Client: A phenylalanine on a strand, with lysines all around, marks this site on D-ribose pyranase from Clostridium perfringens. The binder is an antibody Fv.

The target sequence: MRKTSLLNSNISSVISKMGHTDMLAIGDCGLPIPKETERIDLALIKGVPGFIETLKAILEELQVEEVLIAKETEKVSPELFTKIKEIIKDTKITFISHEELKKELKDCKAVVRTGEQTPYANIILKSGVVF

The starting design: VH: QVQLVQSGAEVKKPGASVKVSCKAFGYTFTSYFMHWVRQAPGQGLEWVGWINPYKGKTNYAQKFQGRVTMTRDTSISTAYMELSRLRSDDTAVYYCARDKNKSGELDIWGQGTMVTVSS VL: DIQMTQSPSSVSASVGDRVTIACRASESISINLNWYQQRPGKAPQLLIYAADFLQSGVPSRFSGSGSGTDFTLTINSLQPEDFATYYCQQSYGRVQTFGGGTKLEIK

Here is the predicted structure of the unmutated complex.
Amino acid sequence: MRKTSLLNSNISSVISKMGHTDMLAIGDCGLPIPKETERIDLALIKGVPGFIETLKAILEELQVEEVLIAKETEKVSPELFTKIKEIIKDTKITFISHEELKKELKDCKAVVRTGEQTPYANIILKSGVVF
Amino acid sequence: QVQLVQSGAEVKKPGASVKVSCKAFGYTFTSYFMHWVRQAPGQGLEWVGWINPYKGKTNYAQKFQGRVTMTRDTSISTAYMELSRLRSDDTAVYYCARDKNKSGELDIWGQGTMVTVSS
Amino acid sequence: DIQMTQSPSSVSASVGDRVTIACRASESISINLNWYQQRPGKAPQLLIYAADFLQSGVPSRFSGSGSGTDFTLTINSLQPEDFATYYCQQSYGRVQTFGGGTKLEIK
């Protein structure tokens, strides 16, 4: 059994292969995922797993230098955005439009799909260095 | 009510250092990045850098690298900017400003601190 | 560093006019463009962030548009309190930069 909370072998495999500036996305249940991008589908039922719990689990394993968030998340889902800011404490946020976020997914190593139903519950994590 | 209150005006000679303070009120100091921006008389705004009060991580404009130090004291919710080896062209109003979203959107500004460098 | 070019550097207008101020980035900054108003002797105030989101408490006569490299601030039906200097700022890069400013003067 791993010491950290992250048990998903597919996510762990992707994280272990990521280099500096590689990207991993986490999205809500409605996020369209490009066919050429690895889909890690965790959605079981409505709301399960949640976006925030998935983000926390991934951040225990992945060092992040920057995150990309749709500007719509801050406007439409402000409570979720506040929770994201509390979780990522040391990391700069870069806003993009939701349309641009969807375009960026093709360049991600994988997209982790959650059961989250909150609008615009999506984030792109850009891998940093650990020295 | 959310506000930033800065220390008073300073007059310095070339070669000296100045340390400007910025005290935060009405919000959780460690949850927001703090930026420093300066404005020479009759000139535009120039970004100096930011500090994240949480662990003290900093990021400076290249122009100031090696001369500026940003620090904070979380027990009194106060950020500091120290600029060393002052020159006459460092004469400016220095502002602290809160970053609302960790993305550089500066929603609350201090009143400014005039720093005058003259012989 | 990403250079920000504002135009015009100054504009004269009358109360009730519509004023448009342009800001151009030297490379794409996506939507990471913010607008500030500065009245004489005062600190800047945030007007618009993320290209077109109106900051809380800012009058609806202010609007922003653009993405990529070209951005616009528009003031509809200019009021006496709008005579100030306006700055754009990119917040995309690790190093942030401001435009040179646009001074809006009463005619």

How do they meet?

Consultant: Every structure here is a model, and every binding outcome a prediction drawn from it, not a measurement. Numbering runs sequentially along each chain, without an antibody scheme. That phenylalanine is target F95, and heavy-chain N101, S103 and E105 and light-chain I31 rest against it. Nearby, heavy-chain N52 and Y54 meet a target loop at K89 and D90.

Client: The first step is light-chain S91D, in CDR-L3, where serine's backbone hydrogen-bonds to target K92. Does it do anything to binding?

Consultant: Yes, it weakens predicted binding, so the starting design remains the incumbent. Aspartate keeps that bond, but contacts shift elsewhere: the heavy chain gains hydrogen bonds, while heavy-chain S103 leaves target I93 and light-chain Y49 leaves target E74. The cost may be indirect.

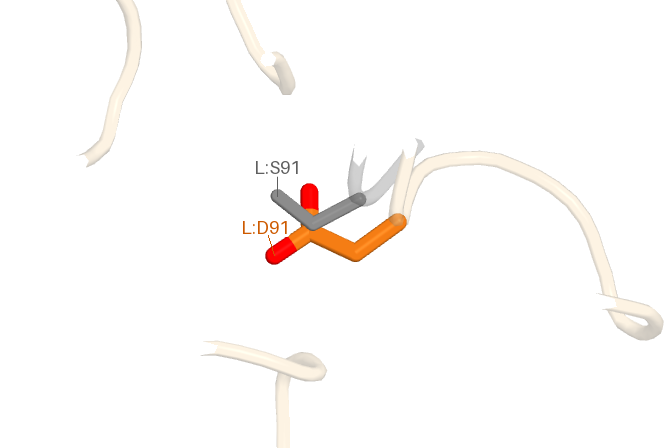
Light-chain S91D is shown with the old side chain gray and the new orange; target residues, blue in close-ups, are too distant to appear here. Each close-up shows one of several predicted models, with close polar atoms joined by dashes; some don't hold up in repeat predictions, and the text doesn't count them.

Client: Suppose someone swaps in heavy-chain F33Y + light-chain I31L. The CDR-H1 phenylalanine grazes target K89, T91 and K92; the CDR-L1 isoleucine lies against target K71, F95 and I96. Is that an upgrade?

Consultant: No, a large predicted downgrade. No reliable binding arrangement emerges, so contacts cannot explain the loss or assign it to either replacement.

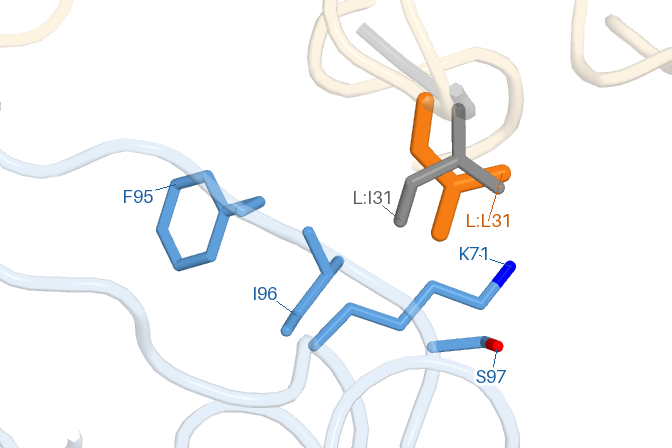
Light-chain I31L is shown with target K71, F95, I96 and S97.

Client: Is heavy-chain E105M + light-chain I31W + light-chain N32Y likely to hurt? All three original residues touch target F95, with N32 hydrogen-bonding to its backbone.

Consultant: Yes, it is predicted to hurt badly, and the antibody's placement becomes uncertain. Two adjacent aromatics might crowd the target strand, though their effect is inseparable from the methionine's.

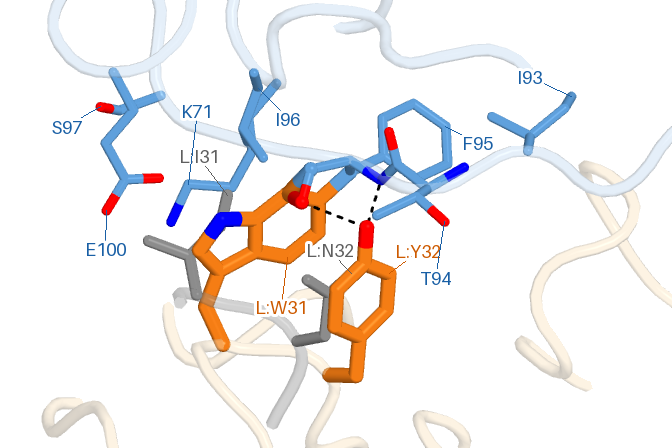
Light-chain I31W + N32Y appears beside target K71, E100 and I93 through S97.

Client: Heavy-chain N101, in CDR-H3, sits against target F81 and F95 and hydrogen-bonds to target K85. Does N101R give the target a stronger partner than the incumbent?

Consultant: No, a much weaker one in the prediction, with no trustworthy geometry. Arginine is plausibly too long for this spot, and its positive charge may repel target K85.

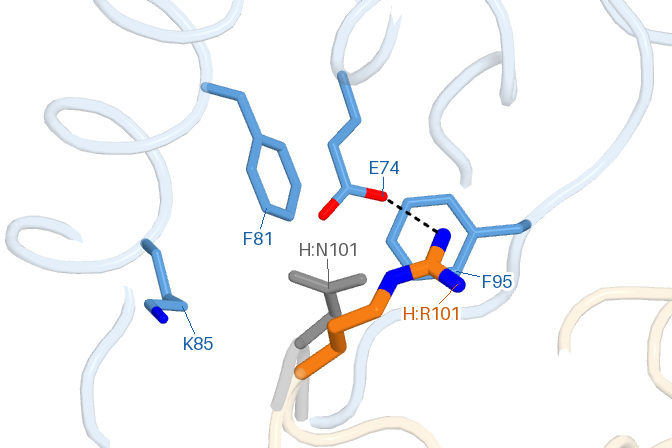
Heavy-chain N101R is drawn with target E74, F81, K85 and F95.

Client: Would heavy-chain K57H + light-chain N32L be preferred over the incumbent? The CDR-H2 lysine only skims target D90, and the asparagine bonds to target F95's backbone.

Consultant: No, the incumbent is expected to bind far better. The variant's contacts are too uncertain to read. Leucine's side chain cannot hydrogen-bond, but either replacement could be responsible.

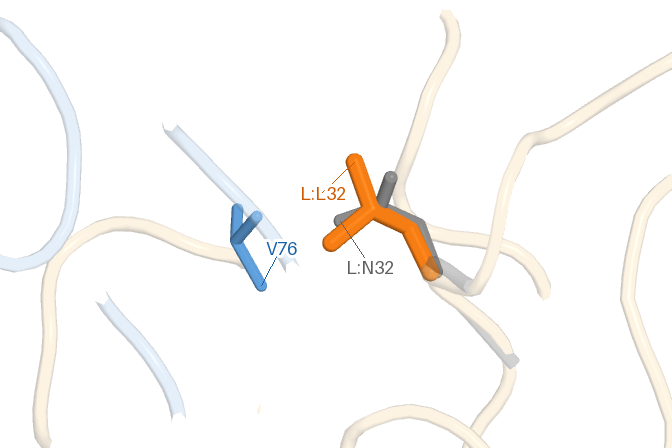
Light-chain N32L is shown near target V76, with the old binder laid onto the new pose.

Client: Does light-chain N32V alone, giving up that same bond to target F95, compromise recognition?

Consultant: No, predicted recognition is about the same, and the incumbent stays. Valine just brushes target T94 and F95. The backbones of light-chain Y92 and G93 gain bonds to target K92, while heavy-chain N52 loses one to target D90. The bond to target F95 seems dispensable, perhaps through this compensation.

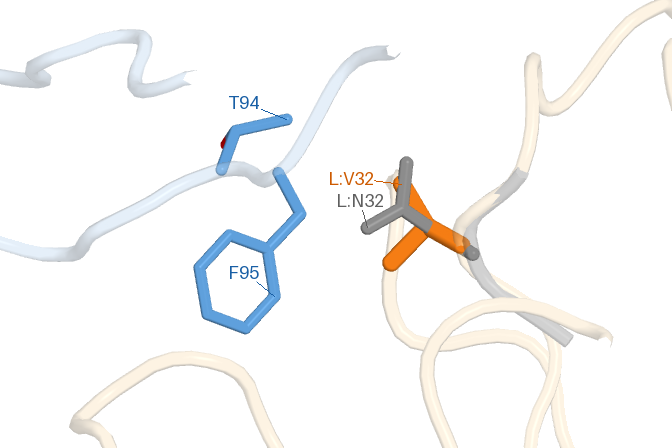
Light-chain N32V appears with target T94 and F95.

Client: Does light-chain N32S, trading that bonding amide for a hydroxyl, do anything?

Consultant: Not really; it is predicted to be neutral and is not kept. Serine preserves the bond to target F95, and light-chain Y92 adds a backbone bond to target K92. Compact residues apparently fit here, polar or not.

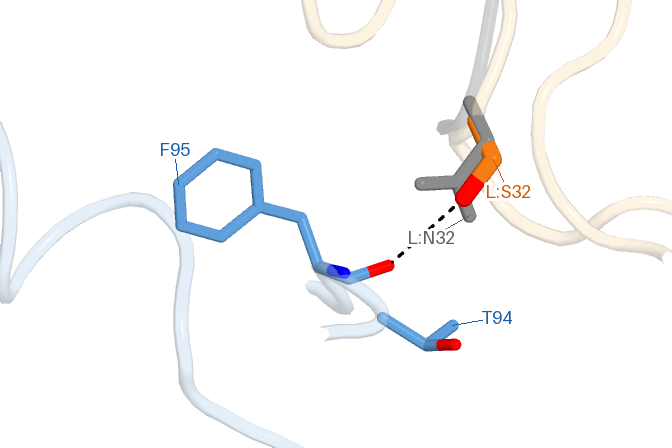
Light-chain N32S appears with target T94 and F95.

Client: Suppose the step is heavy-chain N101Q + heavy-chain S103F + light-chain N32E. All three originals contact target F95, and the serine also meets target I93. An upgrade?

Consultant: No, a steep computed downgrade, leaving no dependable picture of the complex. Every replacement is larger, so crowding is plausible, but none is isolated.

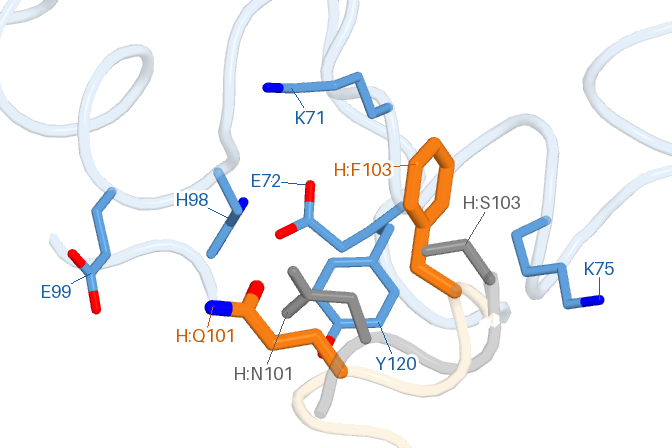
Heavy-chain N101Q + S103F is shown near target K71, E72, K75, H98, E99 and Y120, with the old binder laid onto the new pose.

Client: Light-chain G93, in CDR-L3, hardly reaches target K92. Is G93E likely to hurt the interaction?

Consultant: No, it is predicted to help, and it joins the incumbent. Glutamate also stays at the fringe of target K92, without a salt bridge, but neighboring light-chain R94 gains a hydrogen bond to target E65's backbone. Replacing flexible glycine may steady the loop, and negative charge may suit this lysine-rich surface.

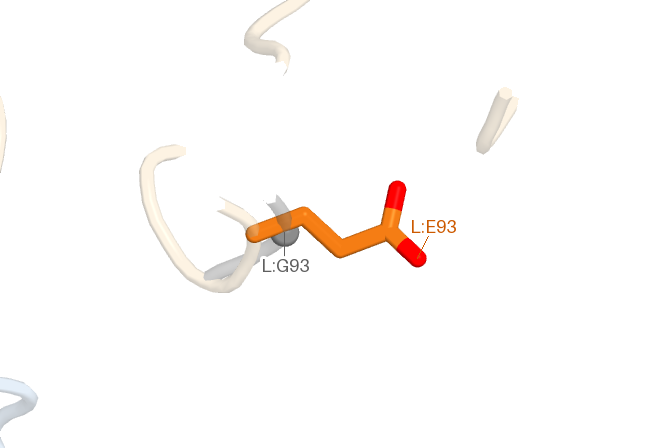
Light-chain G93E is shown with no target residue close enough to draw.

Client: Does heavy-chain S103N + light-chain I31L make a stronger partner than this new incumbent? The serine rests on target I93, the isoleucine on target K71, F95 and I96.

Consultant: No, a far weaker one, as modelled. Asparagine keeps target I93 and bonds to target K92, but leucine trades target F95 for S97. Heavy-chain N101 and E105 also lose target F95, and E105 ends up near like-charged target E74. Uncovering the phenylalanine probably contributes, whichever replacement causes it.

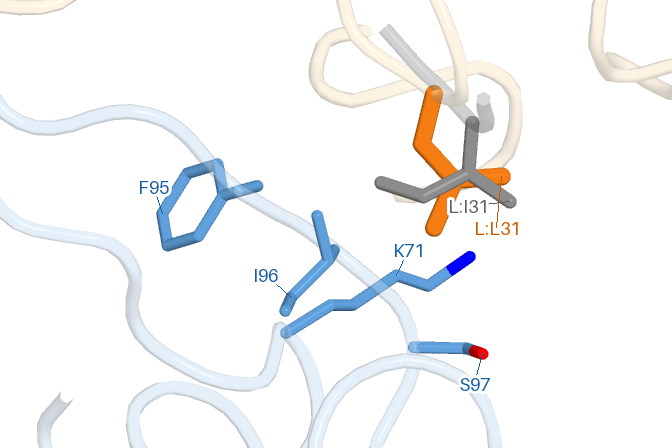
Light-chain I31L is drawn beside target K71, F95, I96 and S97.

Client: Would heavy-chain K100E + light-chain A50N be preferred? In the incumbent, the CDR-H3 lysine forms a salt bridge with target E74, and the CDR-L2 alanine touches target K71 and bonds to it through its own backbone.

Consultant: No, the incumbent is predicted to bind better. Glutamate retains a backbone bond to target K85 but faces the negative charge of target E74. Asparagine leaves target K71 for F95. Repulsion and the lost contact could both matter.

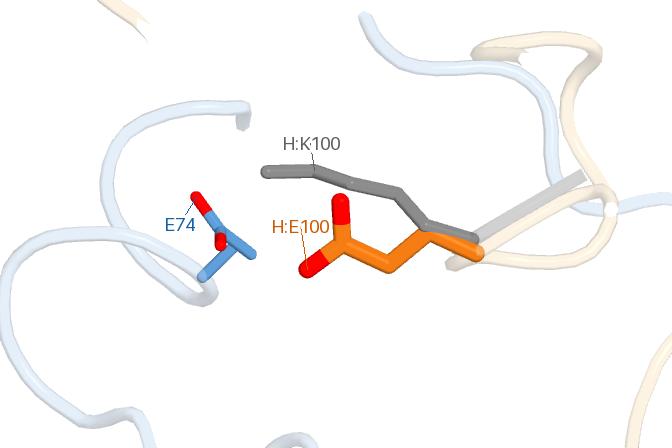
Heavy-chain K100E is shown with target E74.

Client: Does heavy-chain K102Q + light-chain F53Y compromise recognition? The CDR-H3 lysine bonds to the backbones of target K85 and I88 and pairs backbone to backbone with target I93. The CDR-L2 phenylalanine leans on target K71 and K75.

Consultant: No, predicted recognition improves slightly, and both are carried forward. Glutamine keeps the pairing and bonds to the backbones of target I88 and T91, while tyrosine lies on the same lysines. Heavy-chain F33 loses target K92, and heavy-chain N101 its bond to target K85. These contacts don't clearly explain the gain.

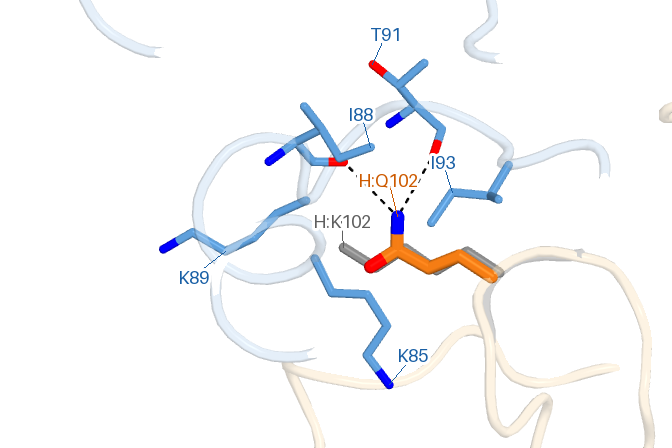
Heavy-chain K102Q appears with target K85, I88, K89, T91 and I93.

Client: Does heavy-chain Q102K, removing the amide that bonds to target I88 and T91, do anything at all?

Consultant: Not really; computed binding is about level, so glutamine stays. Lysine recovers its earlier bonds, and both lost contacts return. This hints that light-chain Y53 contributes to the previous gain, though the margin is small.

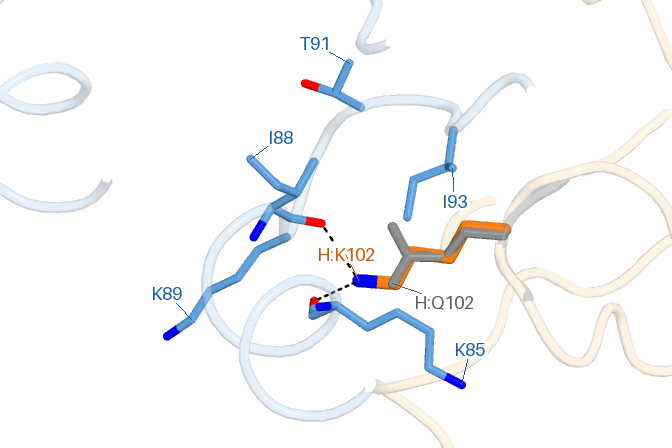
Heavy-chain Q102K appears with target K85, I88, K89, T91 and I93.

Client: Suppose someone tries heavy-chain S31D + heavy-chain F33W + light-chain I31V. In CDR-H1, the serine has no lasting contact and the phenylalanine grazes target K89 and T91. The isoleucine covers target K71, F95 and I96. An upgrade?

Consultant: Yes, a predicted upgrade, and all three enter the incumbent. Aspartate forms a salt bridge with target K89. Tryptophan bonds to that lysine's backbone and spreads over target D90, T91 and K92, while valine keeps isoleucine's partners. A fuller grip on the target loop is the likely reason, though no single replacement can take the credit.

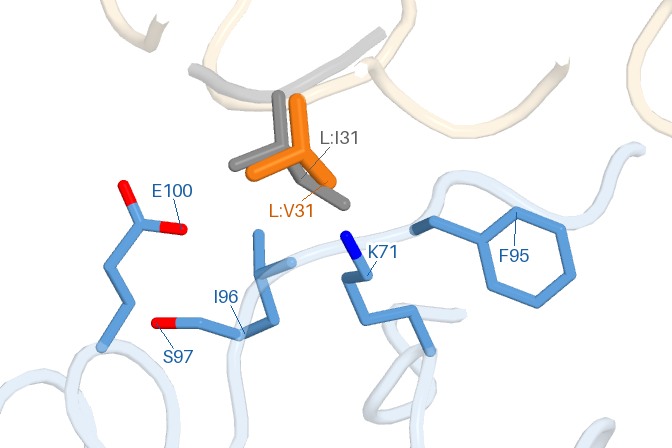
Light-chain I31V is shown with target K71, F95, I96, S97 and E100.

Client: Is heavy-chain Q102S likely to hurt? Glutamine now bonds to target I88 and T91, touches target K89 and pairs with target I93.

Consultant: No, the predicted interaction stays about the same, and the incumbent stands. Serine keeps only the packing and backbone pairing with target I93. Lysine, glutamine and serine all share these, suggesting they matter more than the side chain's tip.

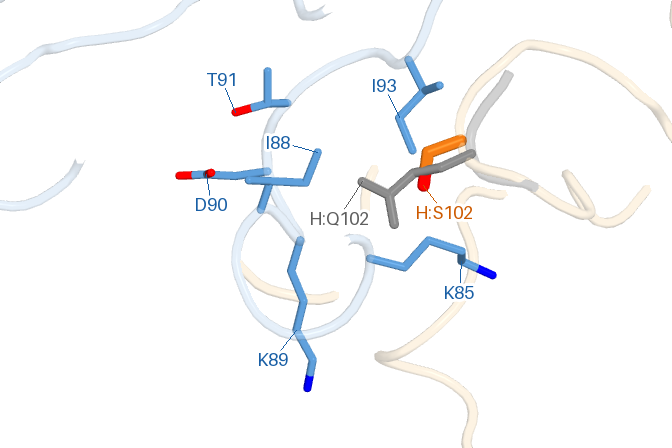
Heavy-chain Q102S is drawn with target K85, I88, K89, D90, T91 and I93.

Client: Which design comes out best overall?

Consultant: The one with heavy-chain S31D + F33W + K102Q and light-chain I31V + F53Y + G93E. It is predicted to bind far better than the start, with a confidently modelled interface.

Its sequence: VH: QVQLVQSGAEVKKPGASVKVSCKAFGYTFTDYWMHWVRQAPGQGLEWVGWINPYKGKTNYAQKFQGRVTMTRDTSISTAYMELSRLRSDDTAVYYCARDKNQSGELDIWGQGTMVTVSS VL: DIQMTQSPSSVSASVGDRVTIACRASESISVNLNWYQQRPGKAPQLLIYAADYLQSGVPSRFSGSGSGTDFTLTINSLQPEDFATYYCQQSYERVQTFGGGTKLEIK

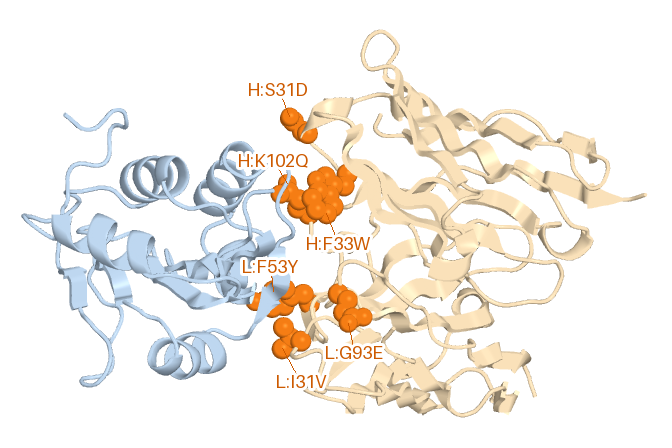
The whole final complex shows the target in pale blue and the binder in pale orange, with side chains that differ from the start as orange spheres.

Client: What does this target want from a binder?

Consultant: The predictions favor keeping target F95 covered by modest side chains: asparagine at heavy-chain 101, valine or isoleucine at light-chain 31, and asparagine, serine or valine at light-chain 32, with heavy-chain E105 alongside. Target I93 is met by small heavy-chain S103 and the backbone of heavy-chain 102, where several polar residues serve.

Around that center, they favor designs with acidic residues at heavy-chain 31 and light-chain 93, tryptophan at heavy-chain 33 across the target loop, and an aromatic at light-chain 53 against target K71 and K75.

They disfavor arginine at heavy-chain 101 and combinations that add bulk around target F95 or put leucine at light-chain 31. Negative charge needs careful placement despite the target's lysines: the predictions argue against aspartate at light-chain 91 and, less certainly, glutamate at heavy-chain 100, facing target E74.